Designing a minibinder against a DUF2691 family protein

The target was a DUF2691 family protein from Lachnospiraceae, possibly a single domain of it. Its binding site consisted mostly of loops, mixing aromatic side chains with charged and polar ones.

Target sequence: MKGAVIYRGEKYFTFLKKIFDSIENVQKNYNWLITGYECYPQNIKYVERLSKEWCWITGKELTKMIETENFQWIWGVFSAFPESVTKDDALKYELPKADGNEKIWKNPISIQHPLSVMEIIAWDSSMTILISKFDEIVEKLLKSNPLIEDLEEYNKN

Starting binder, 63 residues: MKIEKRERSIAFHRDYILKKLSSGKSIAQIILNGKSNYAVNVVGVEEDDEYVKVYADIYIEVN

Structure prediction before any mutation:
């Protein structure tokens, strides 16, 4: 399990398009649960889609949403699931959150949802975190920009 | 009924904001985007060639 944090080198943070491009759009291969989120999309379709406490969305639909409108996330936890995991299975567990969750900043790093294989966190519009059971996904992100830091190294400070 | 106040800075792509303003919407209306349980007070705006950052007080009805 490996993690990365993006906290410098940009003027604005927590836009997902650049993250998705950097991981070669592998997010398309998963289903996603979005929780603990705050955002201000302008497309009415996405306002409605993001109106509940949680949003269940396919990786293809999530990719399309961000391609159509790459809006900033003030907060959000994006939990990736293998296609075999249903919405009902995912919703049986406590909904992941970022705001007020100190465990994000503690080693060993972990994914909050027990059935999830990858987690993206938008932290207070100022930082983006990616944690994955698949090291190669995190390595792609780290290689895309030398200012992106290994999360466990970040947490040691 | 309770009202929660959130102090926020929200970055929007410049071209998108300019398009919405030219259609007659205010920045407060852009943030609200039809939400009925929100009220928005724009406190400040910063811009560059790519983004418009809006500083706003957002008031939300909370149950």
């Amino acid at each position: 399990m490996k993690g990365a944090v993006i906290y410098r080198g940009e003027k604005y943070f927590t836009f997902l398009k650049k993250i998705f491009d950097s991981i070669e759009n592998v997010q398309k291969n998963y289903n996603w649960l979005i929780t603990g989120y705050e955002c201000y999309p302008q497309n009415i379709k996405y306002v409605e889609r993001l109106s509940k406490e949680w949003c269940w969305i396919t990786g293809k639909e999530l990719t399309k949403m961000i391609e159509t409108e790459n809006f900033q996330w003030i907060w959000g936890v994006f939990s990736a699931f293998p296609e075999s995991v249903t919405k009902d299975d995912a919703l049986k567990y406590e909904l992941p959150k970022a705001d007020g969750n100190e465990k994000i900043w503690k080693n060993p790093i972990s994914i909050q949802h027990p059935l999830s294989v990858m987690e993206i966190i938008a932290w207070d519009s100022s930082m983006t975190i990616l944690i994955s059971k698949f090291d190669e996904i995190v390595e792609k992100l780290l290689k895309s920009n030398p200012l992106i830091e290994d999360l466990e190294e970040y947490n040691k400070n | 009924m309770k009202i929660e106040k959130r102090e926020r800075s929200i970055a929007f792509h410049r071209d998108y904001i300019l398009k919405k303003l030219s259609s007659g919407k205010s920045i407060a209306q852009i943030i609200l985007n039809g939400k009925s349980n929100y009220a928005v007070n724009v406190v400040g705006v910063e811009e560059d060639d790519e983004y418009v950052k809006v500083y706003a007080d957002i008031y939300i009805e909370v149950n």

All structures and binding outcomes here were computed, and none was measured experimentally. Each design was made from the best so far, called the working design, and compared with it.

The first design combined Y38I and K53W. On the binder's second strand, Tyr38 had grazed target Tyr40, while Lys53 on the third rested against target Tyr12. The pair weakened the predicted interaction. Trp53 still met Tyr12, but Ile38 had no steady contact, and binder Ala11 and Ile58 lost their contacts with Tyr12 and Tyr40. Those losses may have outweighed small gains elsewhere.

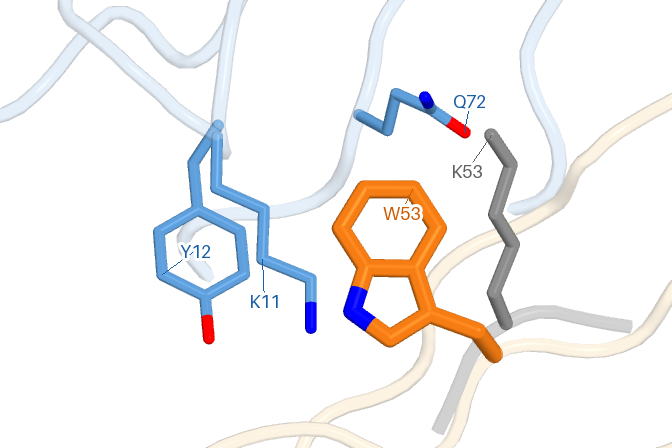
K53W beside target Lys11, Tyr12 and Gln72, with the old side chain gray, the new one orange and target residues blue. In every panel, a dashed line is a polar contact in that particular model; the text counts only contacts that most of the models share.

R6E reversed the charge of Arg6, a first-strand residue that formed a salt bridge with target Glu38. Predicted affinity fell. Glu6 found no steady partner, and probably both removed an attraction and placed like charges near each other.

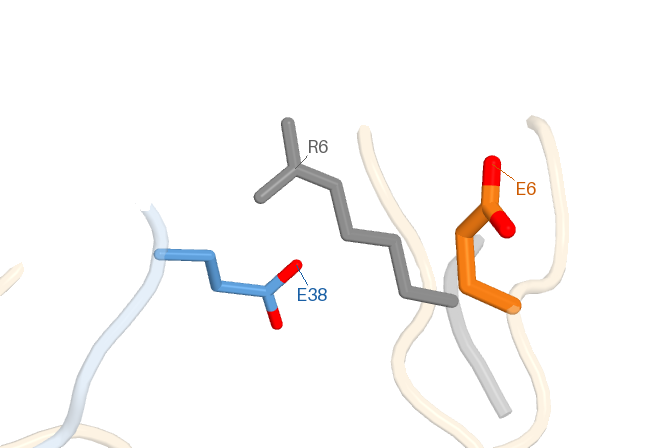
R6E with target Glu38.

A11E and Y16W came together. Binder Ala11, on the first strand, lay against target Tyr12 and Phe15 and hydrogen bonded to Gln72 through its backbone; Tyr16, on the first helix, touched target Gln42. This binder was predicted to be far less potent, and no reliable pose emerged. Burying a carboxylate against aromatic rings could have been costly, though the bulkier Trp16 may also have contributed.

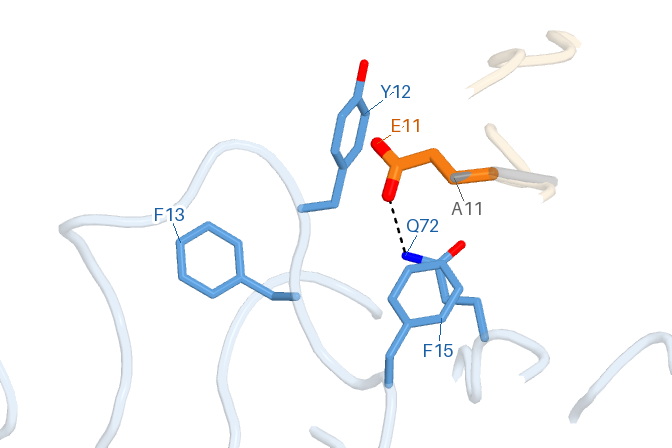
A11E among target Tyr12, Phe13, Phe15 and Gln72.

R8A shortened Arg8, which reached from the first strand to lie against target Glu38 and form a salt bridge with it. The effect on modelled binding was negative. Ala8 only brushed Glu38, and new contacts elsewhere, with target Ser125, Ile74 and Tyr12, apparently did not make up for the lost bridge.

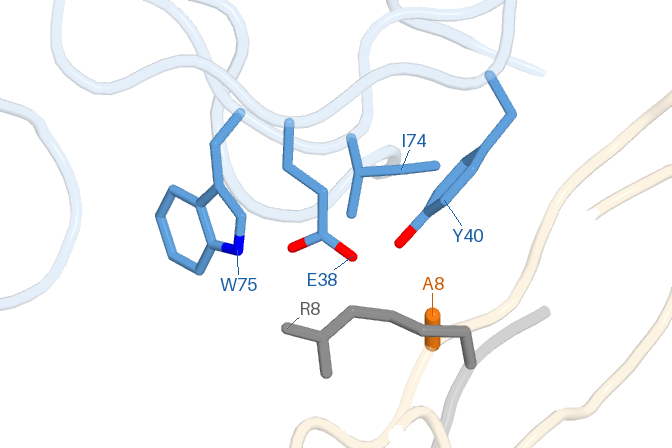
R8A with target Glu38, Tyr40, Ile74 and Trp75.

R8K was paired with D48M, altering both the Arg8 bridge to target Glu38 and the bridge from binder loop residue Asp48 to target Lys11. The combination was strongly destabilizing for predicted binding, leaving the binder's placement uncertain. Lysine kept the charge but lacked arginine's reach, and methionine could not form a salt bridge; either might have mattered.

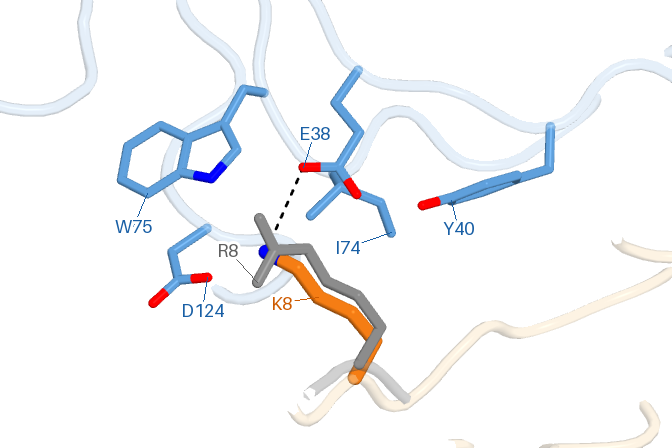
R8K near target Glu38, Tyr40, Ile74 and Trp75.

A11Y put a large ring where the methyl group of Ala11 had met target Tyr12 and Phe15. Relative to the working design, the predicted interaction was much weaker, with no dependable pose. The likely problem was crowding, which could have pushed the strand away from its backbone hydrogen bond to Gln72.

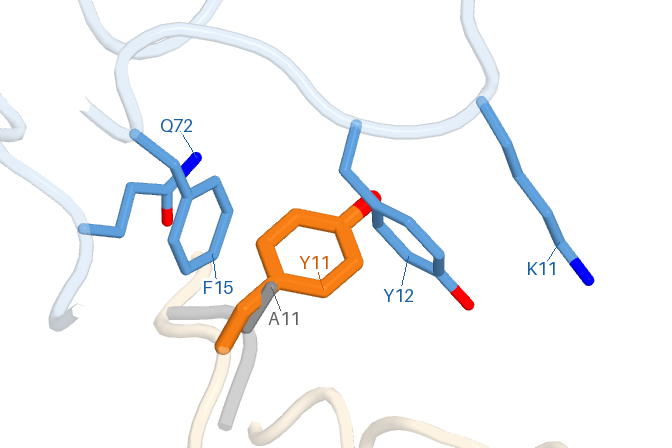
A11Y beside target Lys11, Tyr12, Phe15 and Gln72.

F12K replaced the binder's Phe12, a first-strand residue only lightly touching target Tyr40 and Gln42. Predicted affinity dropped sharply, and the complex could not be modelled with confidence. Such light contacts did not explain the loss; the ring may have supported the binder's own fold.

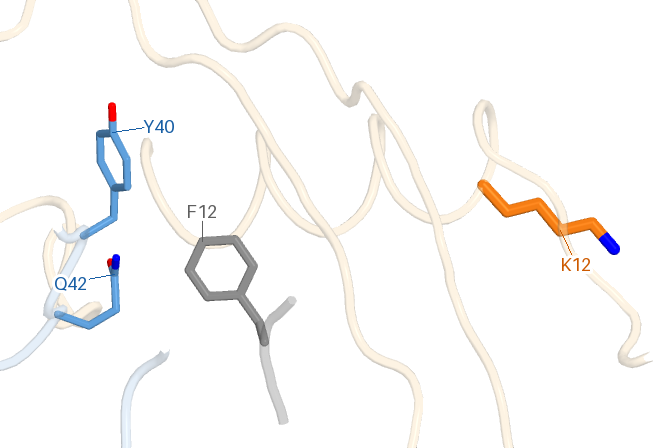
F12K overlaid on the earlier pose, with target Tyr40 and Gln42.

H13L and I30V were tested together. First-strand His13 had hydrogen bonded to the backbone of target Asn70, while Ile30, on the second helix, touched target Gln42 and bonded to it through its own backbone. The variant was expected to bind far less potently and had no convincing pose. Leucine could not supply histidine's side-chain hydrogen bond, but the two substitutions were not separated.

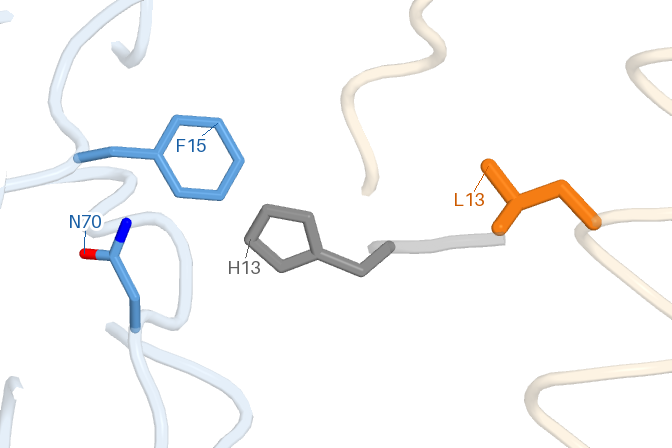
H13L superimposed on the earlier pose, near target Phe15 and Asn70.

D48E lengthened the loop aspartate that lay against target Lys11 and paired with its charge. The computed effect on binding was unfavorable. Glu48 kept both the contact and the salt bridge, so the contacts offered no explanation, although a longer, more flexible side chain can cost more to hold in place.

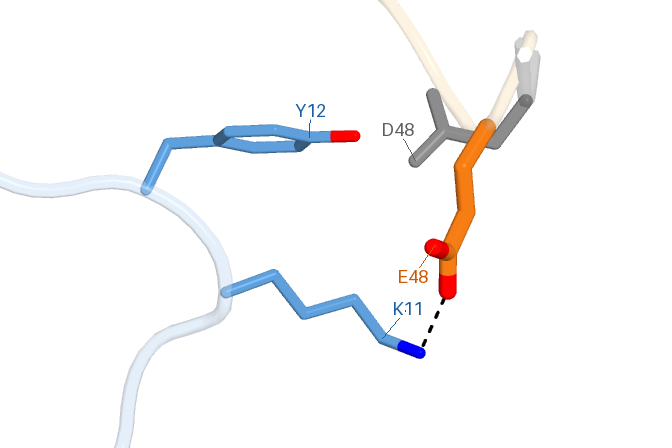
D48E with target Lys11 and Tyr12.

A11V and Y16K changed the alanine facing target Tyr12 and Phe15 and the helix tyrosine touching target Gln42. The pair greatly stabilized predicted binding, and this became the working design. Val11 kept alanine's contacts and backbone hydrogen bond while also nestling against Gln72, and binder His13 gained contact with Phe15. Lys16 just skimmed target Thr68 and Glu69. Valine plausibly filled a space too tight for tyrosine and too nonpolar for glutamate, but its contribution was not isolated from that of Lys16.

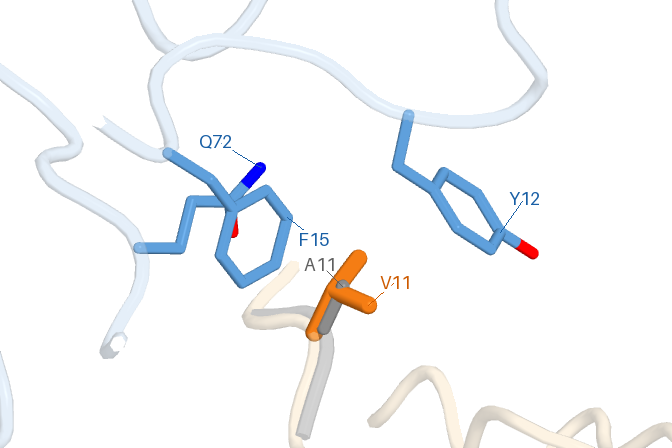
A11V with target Tyr12, Phe15 and Gln72.

K20N shortened a first-helix lysine that rested on target Gln42. The predicted interaction was neither stronger nor weaker, so the lysine stayed. Asn20 made only glancing contact with Gln42, while binder Phe12 settled against Tyr40, perhaps offsetting the loss.

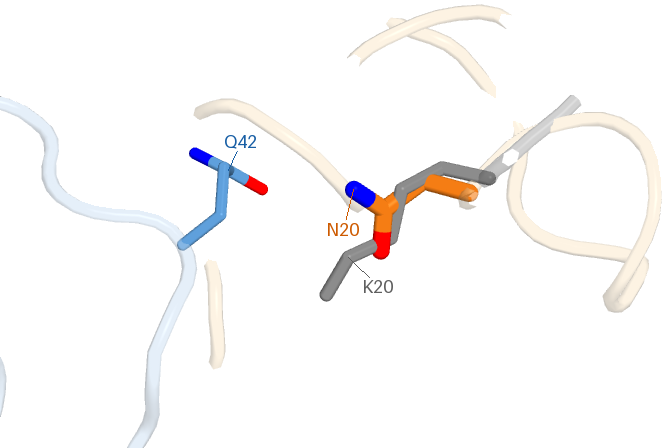
K20N beside target Gln42.

Y38W enlarged binder Tyr38, which had no steady target contact in the working design. Predicted affinity was about level, and the substitution was not kept. Trp38 reached target Tyr40, but binder Asn33 lost its hydrogen bond to the Gln42 backbone, suggesting an even trade.

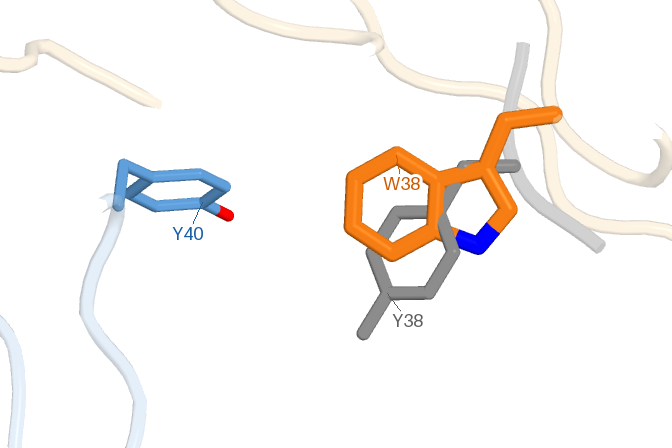
Y38W beside target Tyr40.

K35R altered a loop lysine that sat loosely near target Cys39, Tyr40 and Val47. The binder was predicted to be about equally potent, and Lys35 was retained. Arg35 hydrogen bonded to the Cys39 backbone and leaned on Val47, but these contacts may have repaid only the cost of ordering a long side chain.

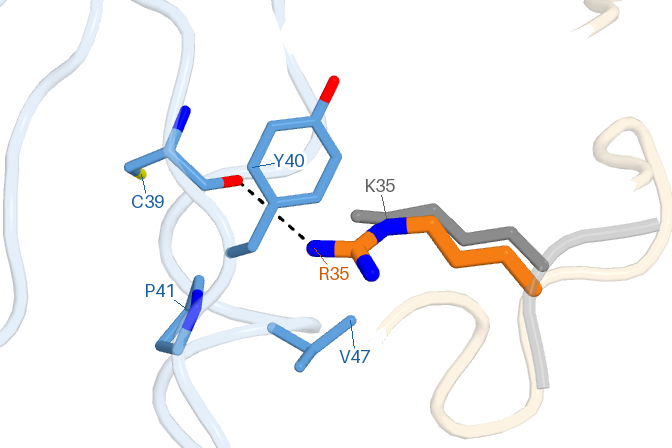
R35 replacing Lys35 near target Cys39, Tyr40, Pro41 and Val47.

R8M and Y51E replaced the arginine bridging to target Glu38 and the third-strand tyrosine covering target Tyr12 and Phe15. Their effect on predicted binding was severely negative, and no trustworthy pose remained. Losing a salt bridge while setting a charge against aromatic rings offered two plausible causes.

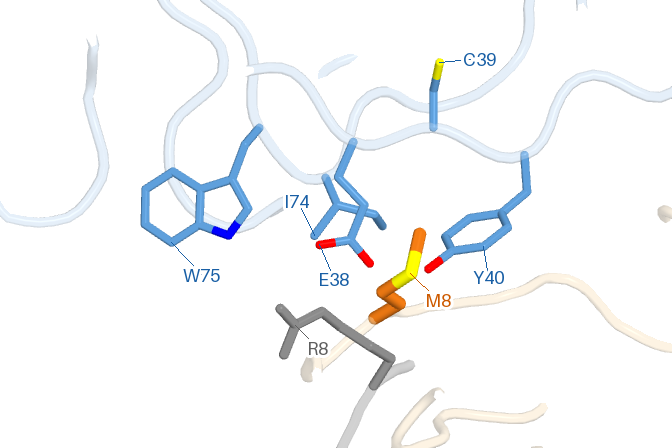
R8M overlaid on the earlier pose, with target Glu38, Tyr40, Ile74 and Trp75.

I10E introduced an acid where first-strand Ile10 lay against target Tyr40. It was heavily destabilizing for modelled binding, and the binder had no well-defined position. Glutamate probably gave up hydrophobic contact with the ring and would have had to shed water to sit there.

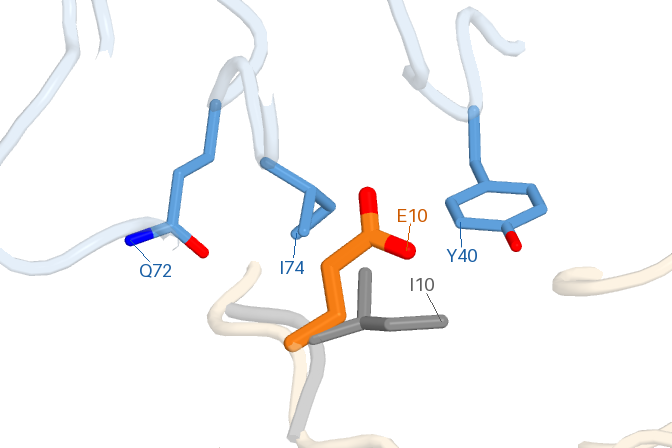
I10E with target Tyr40, Gln72 and Ile74.

I30S trimmed Ile30, whose steady link to target Gln42 in the working design was a backbone hydrogen bond. The predicted interaction was essentially unchanged, and isoleucine stayed. Ser30 preserved the bond, and binder Asn33 picked up contact with Val47. The backbone seemed to matter more here than the side chain, which also cast suspicion on H13L in the earlier pairing with I30V.

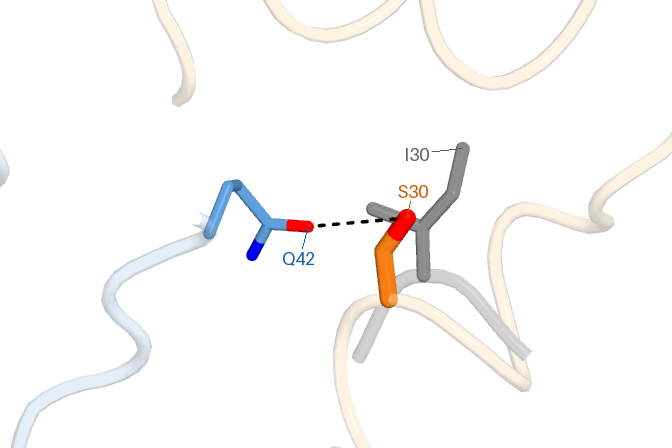
I30S beside target Gln42.

N33L replaced a loop asparagine that hydrogen bonded to the backbones of target Pro41 and Gln42. Predicted affinity rose, and this became the working design, still carrying A11V and Y16K. Leu33 gave up those bonds but lay against Gln42 and the helical target residues Ile44 and Val47. Binder Phe12 gained contact with Tyr40, Ile30 with Gln42, and Lys20 formed a hydrogen bond to Gln42. Covering the nonpolar patch was probably worth more than polar bonds that competed with water.

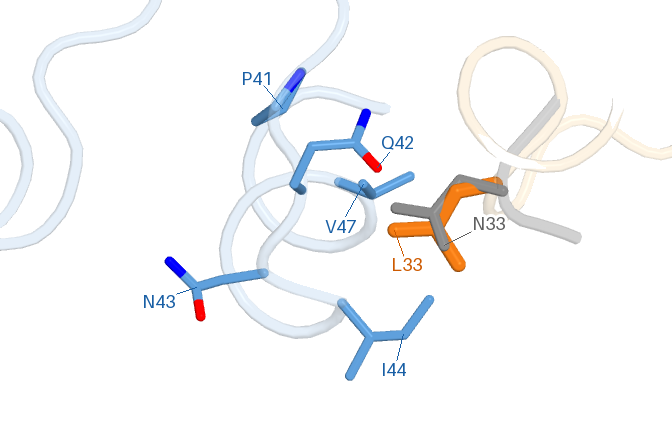
N33L with target Pro41, Gln42, Ile44 and Val47.

Y38W was tried on this new background, where binder Tyr38 grazed target Tyr40. The variant was expected to bind with similar potency and was not adopted. Trp38 pressed against Tyr40, but binder Ile58 lost contact with that ring and Phe12 with Gln42, so the larger side chain seemed merely to redistribute contacts.

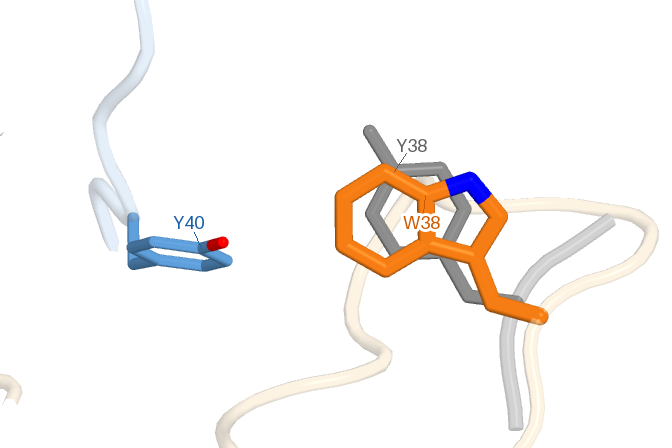
Y38W and target Tyr40 in the Leu33 background.

H13E was combined with Y38W, changing the histidine bonded to the target's Asn70 backbone and the tyrosine at the edge of target Tyr40. The predicted effect was neutral, and neither was kept. Glu13 touched Asn70 without the hydrogen bond, and Trp38 met Tyr40, while binder Phe12 and Lys16 lost contact with Gln42 and Ile58 with Tyr40. Since Y38W alone had been neutral, the histidine's bond appeared dispensable here. Its loss alone may therefore not explain the earlier H13L and I30V result.

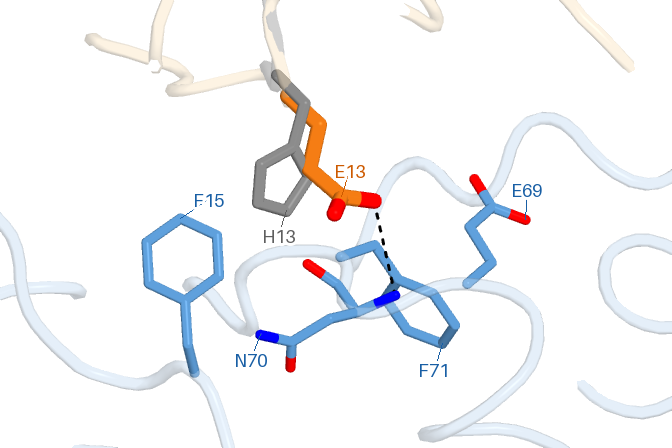
H13E near target Phe15, Glu69, Asn70 and Phe71.

The best design overall carried A11V, Y16K and N33L. It was predicted to bind far better than the starting binder, with a confidently modelled interface.

Final sequence: MKIEKRERSIVFHRDKILKKLSSGKSIAQIILLGKSNYAVNVVGVEEDDEYVKVYADIYIEVN

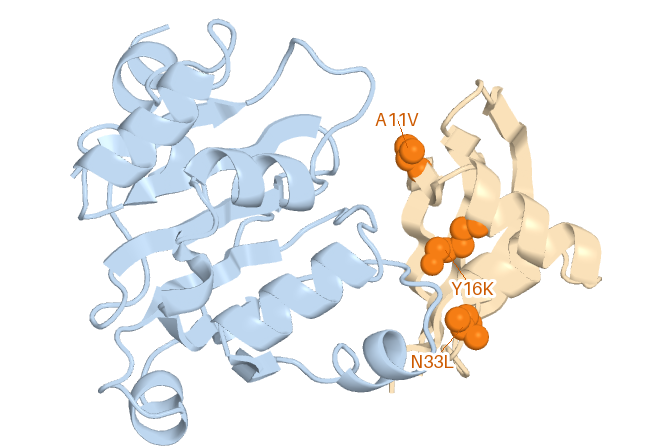
The final complex, with the target pale blue, the binder pale orange and side chains that differ from the start as orange spheres.

The predictions favored a binder whose first strand presented hydrophobic side chains to the target's aromatic residues. That meant Ile10 against target Tyr40, Phe12 beside Tyr40 and Gln42, and a compact nonpolar residue at position 11, valine in the best design, against Tyr12 and Phe15 with its backbone bonded to Gln72. Binder Tyr51 covered the same aromatic pair, and leucine at position 33 suited target Ile44 and Val47. Around these contacts, the predictions favored arginines at positions 6 and 8 for target Glu38, and aspartate over glutamate at position 48 for target Lys11.

The substitutions to avoid were those that put a charge at position 10 or 12, a large ring or probably an acid at 11, or removed either arginine. Positions 20, 30 and 35 each tolerated a single substitution, as did 38 with tryptophan and 13 with glutamate alongside it, but the extra contacts made there brought no predicted gain.